The target is a GIY-YIG nuclease family protein from Shewanella, with this sequence: MITLKVLNFMSQNNANTAWYLYIIRCANSHLYTGITTDIARRLAEHQASGPKAAKYLKGKGPLTLVYQEQLTDRSEAAKREIVIKKYSRSQKLSLIEQYKLSRHSTSTNALVE

The starting binder is a nanobody, numbered sequentially along its chain: QVQLQESGGGLVQSGGSLRLSCAASRNIFIFYILGWYRQAPGNQRELVASISSTGSTKYVDSVKGRFTISRDIAENTVYLQMNSLNPEDTAVYYCKGRSGIGGPLNDYWGKGTQVTVSS

Folding the sequences together gives this model.
Amino acid sequence: MITLKVLNFMSQNNANTAWYLYIIRCANSHLYTGITTDIARRLAEHQASGPKAAKYLKGKGPLTLVYQEQLTDRSEAAKREIVIKKYSRSQKLSLIEQYKLSRHSTSTNALVE
Amino acid sequence: QVQLQESGGGLVQSGGSLRLSCAASRNIFIFYILGWYRQAPGNQRELVASISSTGSTKYVDSVKGRFTISRDIAENTVYLQMNSLNPEDTAVYYCKGRSGIGGPLNDYWGKGTQVTVSS
């Protein structure tokens, strides 16, 4: 039996250590790579084009989230960001296609009722 | 579905060499870390070598200088070159990839390939 103290500790550690890498496509088809603890919040900040939005993204809406992945922690997310930012456009599009395939396979199974 | 398939295991005499291959069914860019693990009978599966998406490598002390992990992105393959093998290297060797594509984090394992080093 797991005590409340252990469950609380596990929940806090998971919430505090989750980091994500994402790719946004701009209206002009440019790709932007970033990392965050909360993709939904970060995308909303970019869409709003206020002081929290990345400078590269201001005025380039509509913005479309086209890729996301979870990393173990901030350090791994930062390392992953460096790698993906050096990818060619073709390599980034390949990652995006792999993400779409993962989503479509899940959605297709869910819709087969 | 992501699949990893090892090959290149077999029987080799002490002092010999083998090269293990791990082919991925998907673009290996989806893995931010790839690695080789091994399990001898009665033991826990242990890390042997890993390679990150930056190309940074890590080795367990017992294989440093003898084993080399590498990858070929164009072939969607990761390799383990094993030199100066000794009987203590006898184990089933597994390929592992870790990916968080679409979340959550998942580990993907191959089925394993037997390496047997005769004295």

All structures and outcomes described here are computed predictions, and none has been confirmed by experiment.

The first variant combines Gly102Pro and Pro104Asp in the binder's CDR3. Gly102 makes a backbone-to-backbone hydrogen bond with target Gln68, while Pro104 only grazes target Gln70. Predicted affinity decreases sharply, and no reliable binding mode emerges. Proline lacks an amide hydrogen and could disrupt the backbone pairing, although either mutation may be responsible.

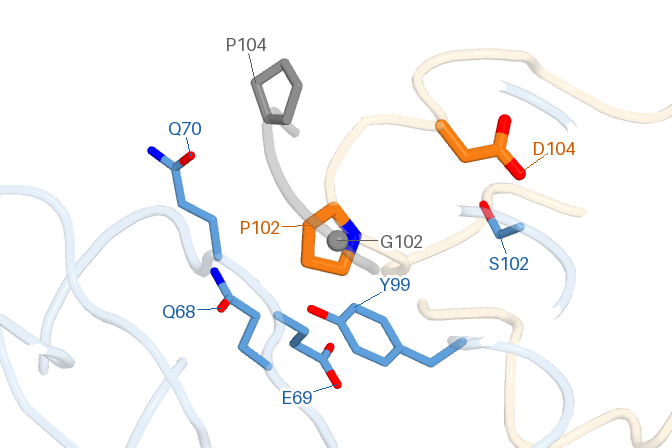
Gly102Pro and Pro104Asp near target Gln68 and Gln70, with old side chains in gray, new ones in orange and target residues in blue. Throughout, dashed lines are the polar contacts of just the one model drawn; the text follows the consensus of the predictions, so the two can differ.

Gly100Asn alters the CDR3 glycine whose backbone pairs with that of target Gln70. The result is a large decrease in predicted affinity. The nanobody can no longer be placed with confidence, perhaps because the pairing needs glycine's small size or conformational freedom.

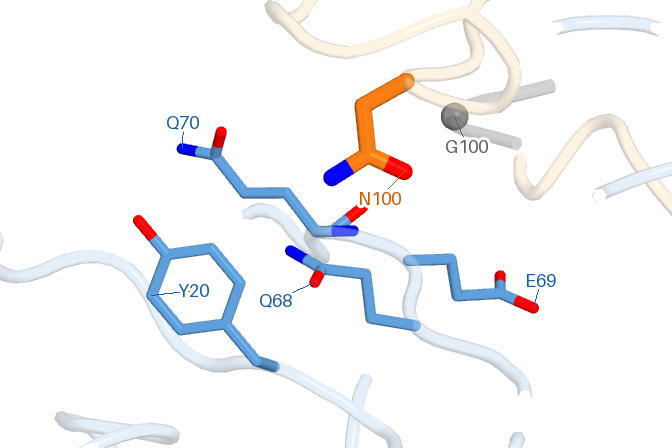
Gly100Asn beside target Tyr20, Gln68 and Gln70.

In CDR2, Ser53Arg replaces a small residue resting against target Val83. Predicted affinity decreases steeply, leaving the pose uncertain. A long, positive side chain may be crowded here or repelled by nearby target Arg80.

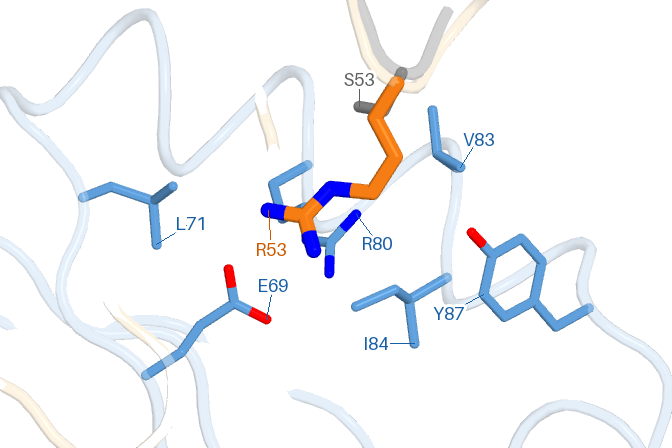
Ser53Arg, overlaid on the earlier design's pose, with target Arg80, Val83 and Tyr87.

Phe29Leu changes a CDR1 residue that lies against target Tyr87, Gln91 and Leu95 and hydrogen bonds through its backbone to target Arg80. Predicted affinity increases, making this the best design so far and the basis for subsequent variants. Leucine gives up the Leu95 contact but keeps the others, which suggests that a flexible aliphatic group fits this patch more comfortably than a ring.

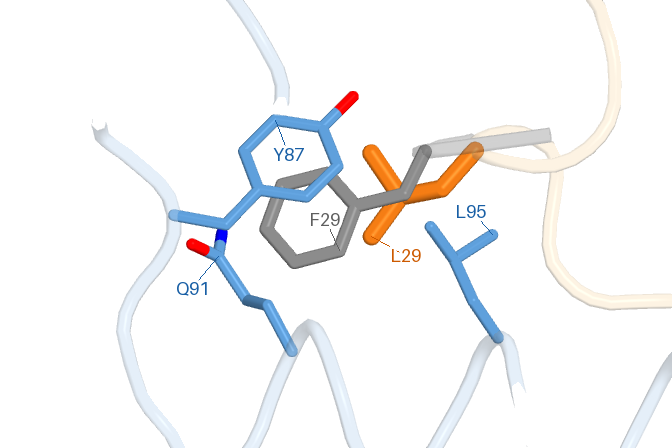
Phe29Leu with target Tyr87, Gln91 and Leu95.

The neighbouring binder residue, which touches target Gln98, is enlarged by Ile30Trp. Predicted affinity decreases greatly. Tryptophan still meets Gln98, but binder Arg26 and Ile101 stop packing against that residue, and Ile101 picks up target Glu69. The bulky indole probably disturbs the way both loops gather around Gln98.

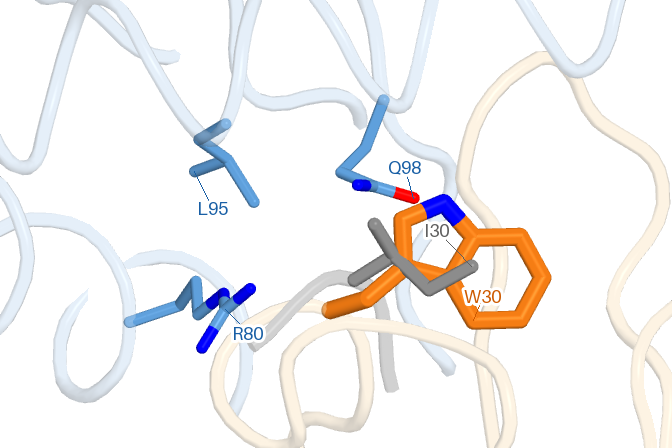
Ile30Trp among target Arg80, Leu95 and Gln98.

Leu29Glu and Gly100Arg together alter the binder's contact with target Tyr87 and Gln91 and the glycine paired with target Gln70. A large decrease in predicted affinity follows, with no dependable pose. Burying a carboxylate and replacing the glycine could both be costly, but their effects cannot be separated.

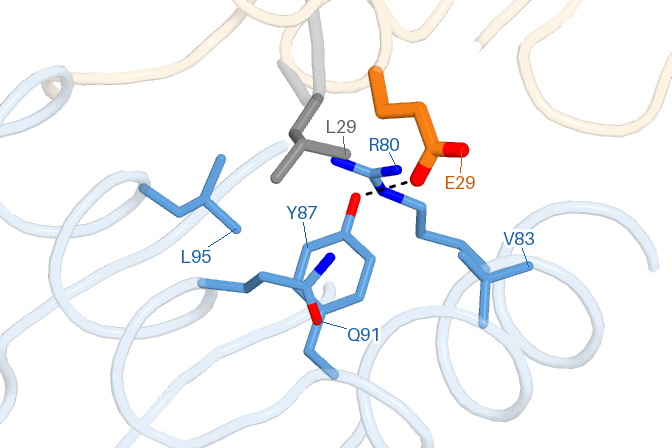
Leu29Glu with target Arg80, Tyr87 and Gln91.

Leu29Val shortens the binder side chain that reaches target Tyr87 and Gln91. Predicted affinity decreases. The backbone bond to target Arg80 survives, but both packing contacts disappear, as does the packing of binder Arg26 against target Gln98. Valine seems too short for a space that leucine fills.

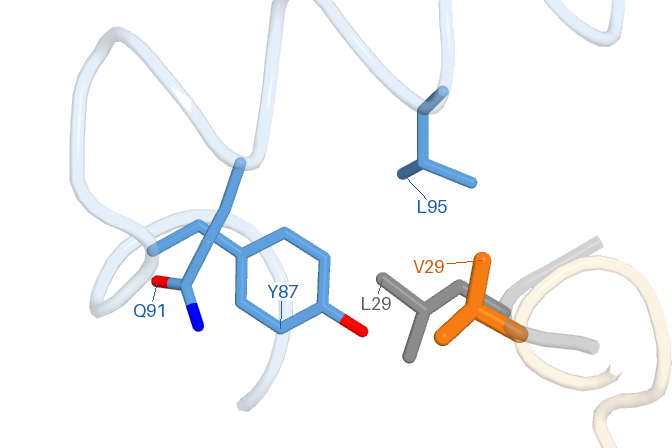
Leu29Val near target Tyr87, Gln91 and Leu95.

Phe31Trp enlarges a CDR1 ring that only brushes target Arg80, and predicted affinity decreases. Tryptophan is equally peripheral, but its neighbours shift. Binder Asn27, Leu29 and Tyr32 gain contacts with the target's Ser94 backbone, Leu95 and Glu76, respectively, while binder Arg26 and Tyr32 lose packing against target Gln98 and Arg80. Position 31 may therefore act by shaping the loop.

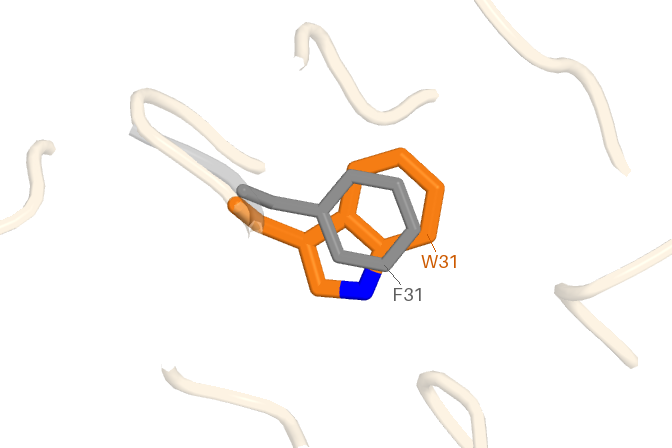
Phe31Trp, with no target residue near enough to be drawn.

Gly102Ser adds a small side chain where the binder's backbone pairs with target Gln68. Predicted affinity decreases here as well. The pairing is lost, and the serine merely skims target Ser102 and Thr106. New hydrogen bonds from binder Arg26 to target Ser102 and from the binder's Leu105 backbone to target Gln70 apparently fail to compensate.

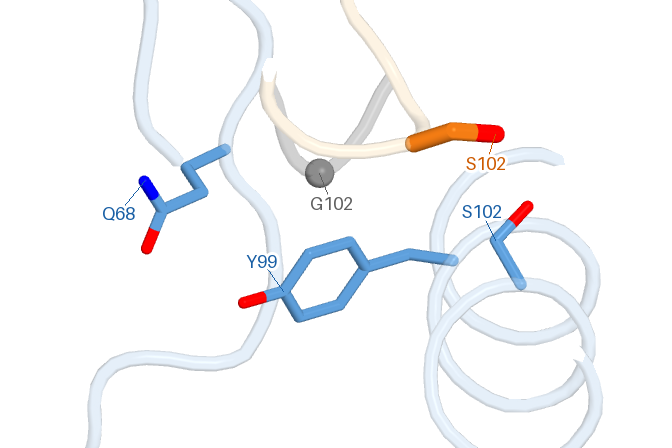
Binder Gly102Ser with target Gln68, Tyr99 and Ser102.

At the base of CDR3, Lys96His replaces a residue with no lasting target contact. Predicted affinity is essentially unchanged, and the mutation is not kept. Histidine forms no stable contact either, consistent with a position outside the interface.

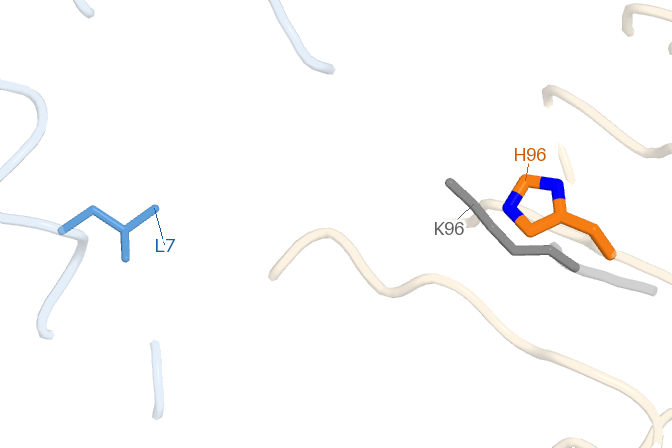
Lys96His with target Leu7.

Arg26Gln changes a CDR1 residue that leans on target Gln98 and hydrogen bonds to both its side chain and its backbone. Predicted affinity holds steady, so arginine stays. Glutamine retains all but the bond to the backbone, suggesting that neither this bond nor the positive charge matters much.

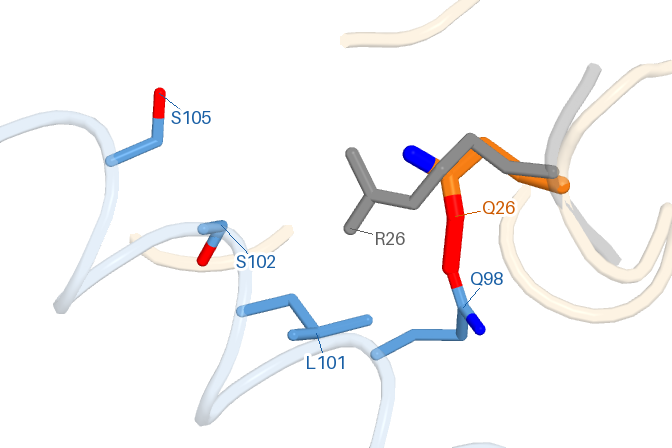
Arg26Gln beside target Gln98, Leu101 and Ser102.

Phe31Pro removes the binder ring that lightly touches target Arg80. Predicted affinity decreases sharply, and the complex has no well-defined arrangement. With so little direct contact to lose, distortion of CDR1 by proline is a plausible cause.

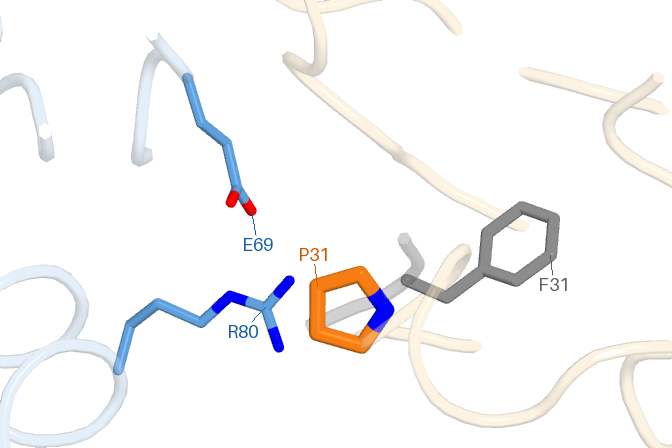
Phe31Pro near target Glu69 and Arg80.

The next variant pairs Arg26Glu, at the binder's hydrogen bonds to target Gln98, with Ile101Met, at a CDR3 residue nestled against target Tyr67, Gln98 and Tyr99. There is little change in predicted affinity, and neither mutation is retained. Glutamate still touches and hydrogen bonds to Gln98, methionine keeps isoleucine's partners, and binder Leu29 gains target Leu95. Both replacements appear to do much the same work as the originals.

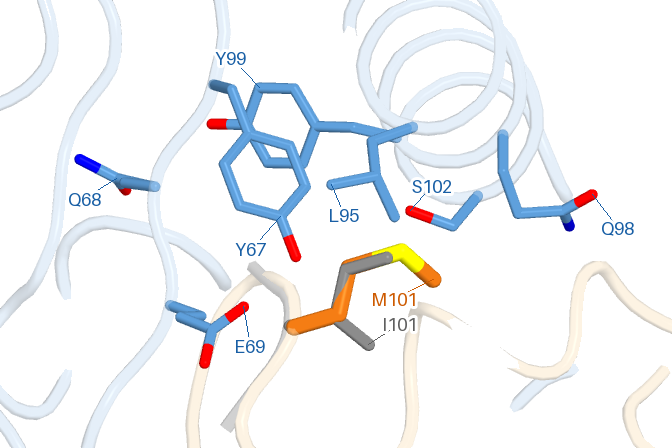
Ile101Met among target Tyr67, Gln98 and Tyr99.

Tyr32His and Ser52Arg alter CDR1 and CDR2 together. Tyr32 sits against target Leu71 and Arg80 and hydrogen bonds to target Thr72, whereas Ser52 has no persistent partner. Predicted affinity increases, and both mutations enter the best design so far. Histidine keeps the packing without the hydrogen bond, while arginine forms a salt bridge with target Glu76 despite the like charge of target Lys79 nearby. The bridge could explain the gain, but neither mutation is tested alone.

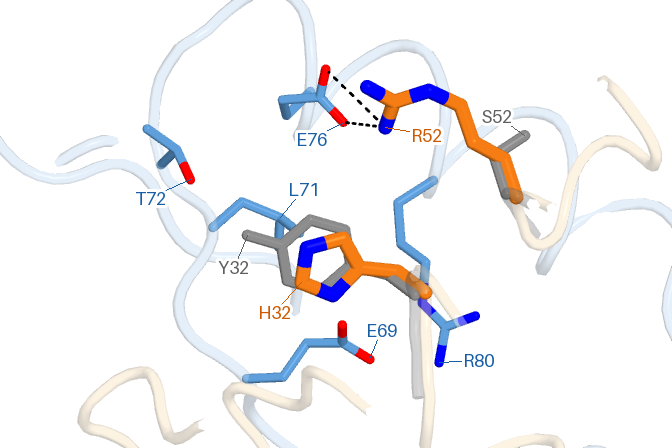
Tyr32His and Ser52Arg with target Leu71, Thr72, Glu76 and Arg80.

Ile30Thr makes a binder side chain touching target Gln98 smaller and more polar. Predicted affinity decreases. Threonine maintains that contact, so the contacts alone do not explain the result, although reduced nonpolar surface may contribute.

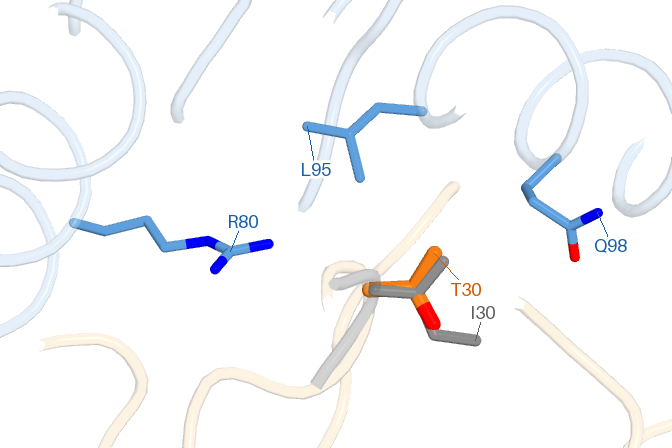
Ile30Thr near target Arg80, Leu95 and Gln98.

Gly102Val places a branched side chain at the binder's backbone pairing with target Gln68. The decrease in predicted affinity is large. As with serine, the pairing gives way to glancing contact with target Ser102 and Thr106, and the binder's Leu105 backbone bonds to target Gln70. The repeated pattern suggests that the paired conformation leaves no room for a side chain.

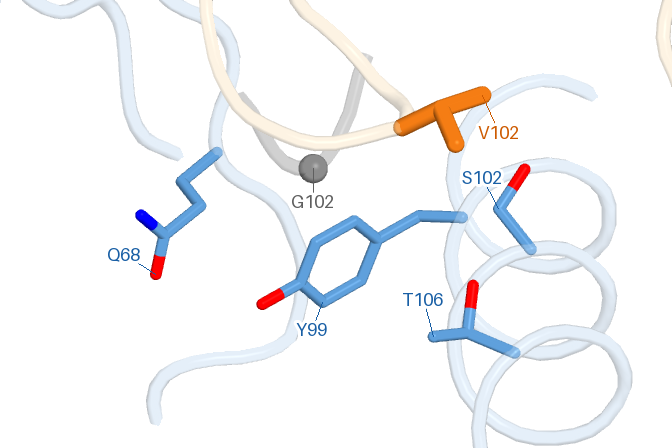
Binder Gly102Val with target Gln68, Ser102 and Thr106.

Arg26Asn shortens a binder residue that, in the best design so far, hydrogen bonds to target Gln98 and lies against both it and target Leu101. Predicted affinity stays about level, and arginine is again retained. Asparagine keeps only the hydrogen bond, implying that packing here adds little.

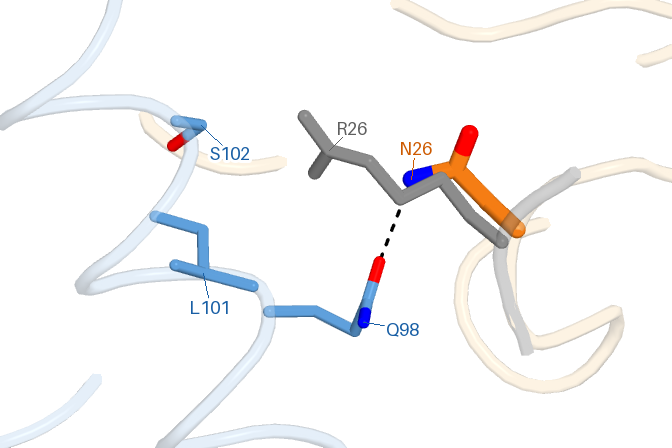
Arg26Asn beside target Gln98 and Leu101.

Ser53Asp introduces a negative charge at a CDR2 position now only loosely touching target Arg80, Val83 and Tyr87. Predicted affinity increases, and the mutation is carried forward. Aspartate forms a salt bridge with Arg80 and settles against Val83. Charge complementarity would explain both this gain and the earlier loss with arginine.

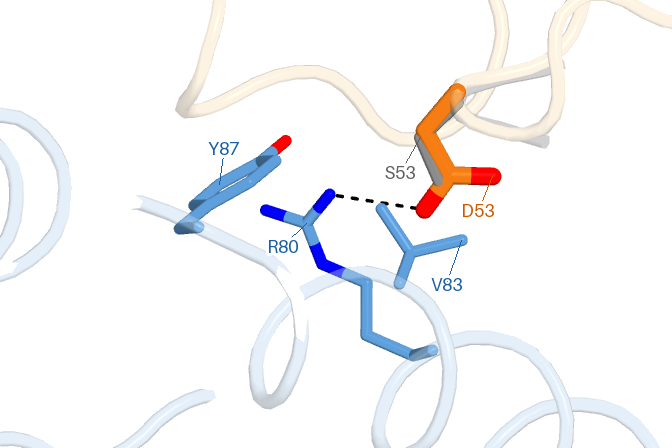
Ser53Asp with target Arg80, Val83 and Tyr87.

Gly100Phe and Gly103Met add bulk to CDR3, where Gly100 pairs with the backbone of target Gln70 and Gly103 scarcely meets the same residue. Predicted affinity decreases greatly. Phenylalanine contacts target Gln70, Leu71 and Thr72, and methionine contacts target Tyr20 and Gln70. However, the backbone bonds at binder positions 100 and 102 vanish, along with the contact between binder Leu105 and target Thr72. The added packing seems a poor substitute for backbone pairing.

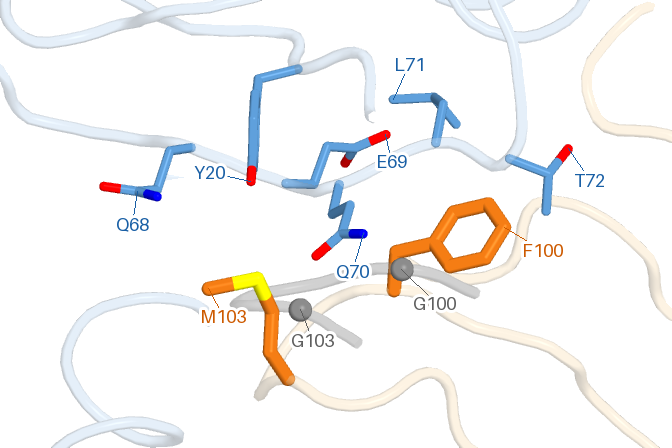
Gly100Phe and Gly103Met among target Tyr20, Gln70, Leu71 and Thr72.

The best design overall carries Phe29Leu, Tyr32His, Ser52Arg and Ser53Asp, and has a confidently modelled interface and much higher predicted affinity than the starting nanobody. Its sequence is: QVQLQESGGGLVQSGGSLRLSCAASRNILIFHILGWYRQAPGNQRELVASIRDTGSTKYVDSVKGRFTISRDIAENTVYLQMNSLNPEDTAVYYCKGRSGIGGPLNDYWGKGTQVTVSS

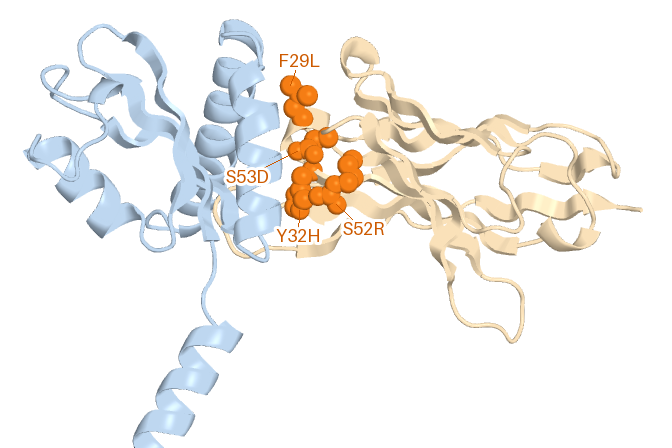
The final complex, with the target in pale blue, the binder in pale orange and the side chains that differ from the start as orange spheres.

Against this target, the predictions favor a CDR3 that pairs its backbone with target Gln68 and Gln70 through Gly102 and Gly100. Every variant replacing either glycine lowers predicted affinity. Between them, a hydrophobic residue, isoleucine or apparently methionine, covers target Tyr67, Gln98 and Tyr99.

In CDR1, the predictions favor medium-sized aliphatic side chains, with Leu29 against target Tyr87 and Gln91 and Ile30 against target Gln98. The larger and smaller residues tried at these positions fare worse, and Phe31 is preferred to tryptophan or proline despite its slight contact. Binder position 26 accepts varied polar residues that hydrogen bond to Gln98. Binder Asn27, Thr54 and Leu105 also contact the target, at Ser94, Val83 and Thr72 respectively, but their preferences remain untested.

In CDR2, the predictions favor charges that complement the target helix: Asp53 facing target Arg80, and Arg52 facing target Glu76, the latter supported only in combination with binder His32 against target Leu71 and Arg80. They argue most strongly against arginine at binder position 53, tryptophan at 30, proline at 31 and added side chains on the backbone-pairing glycines.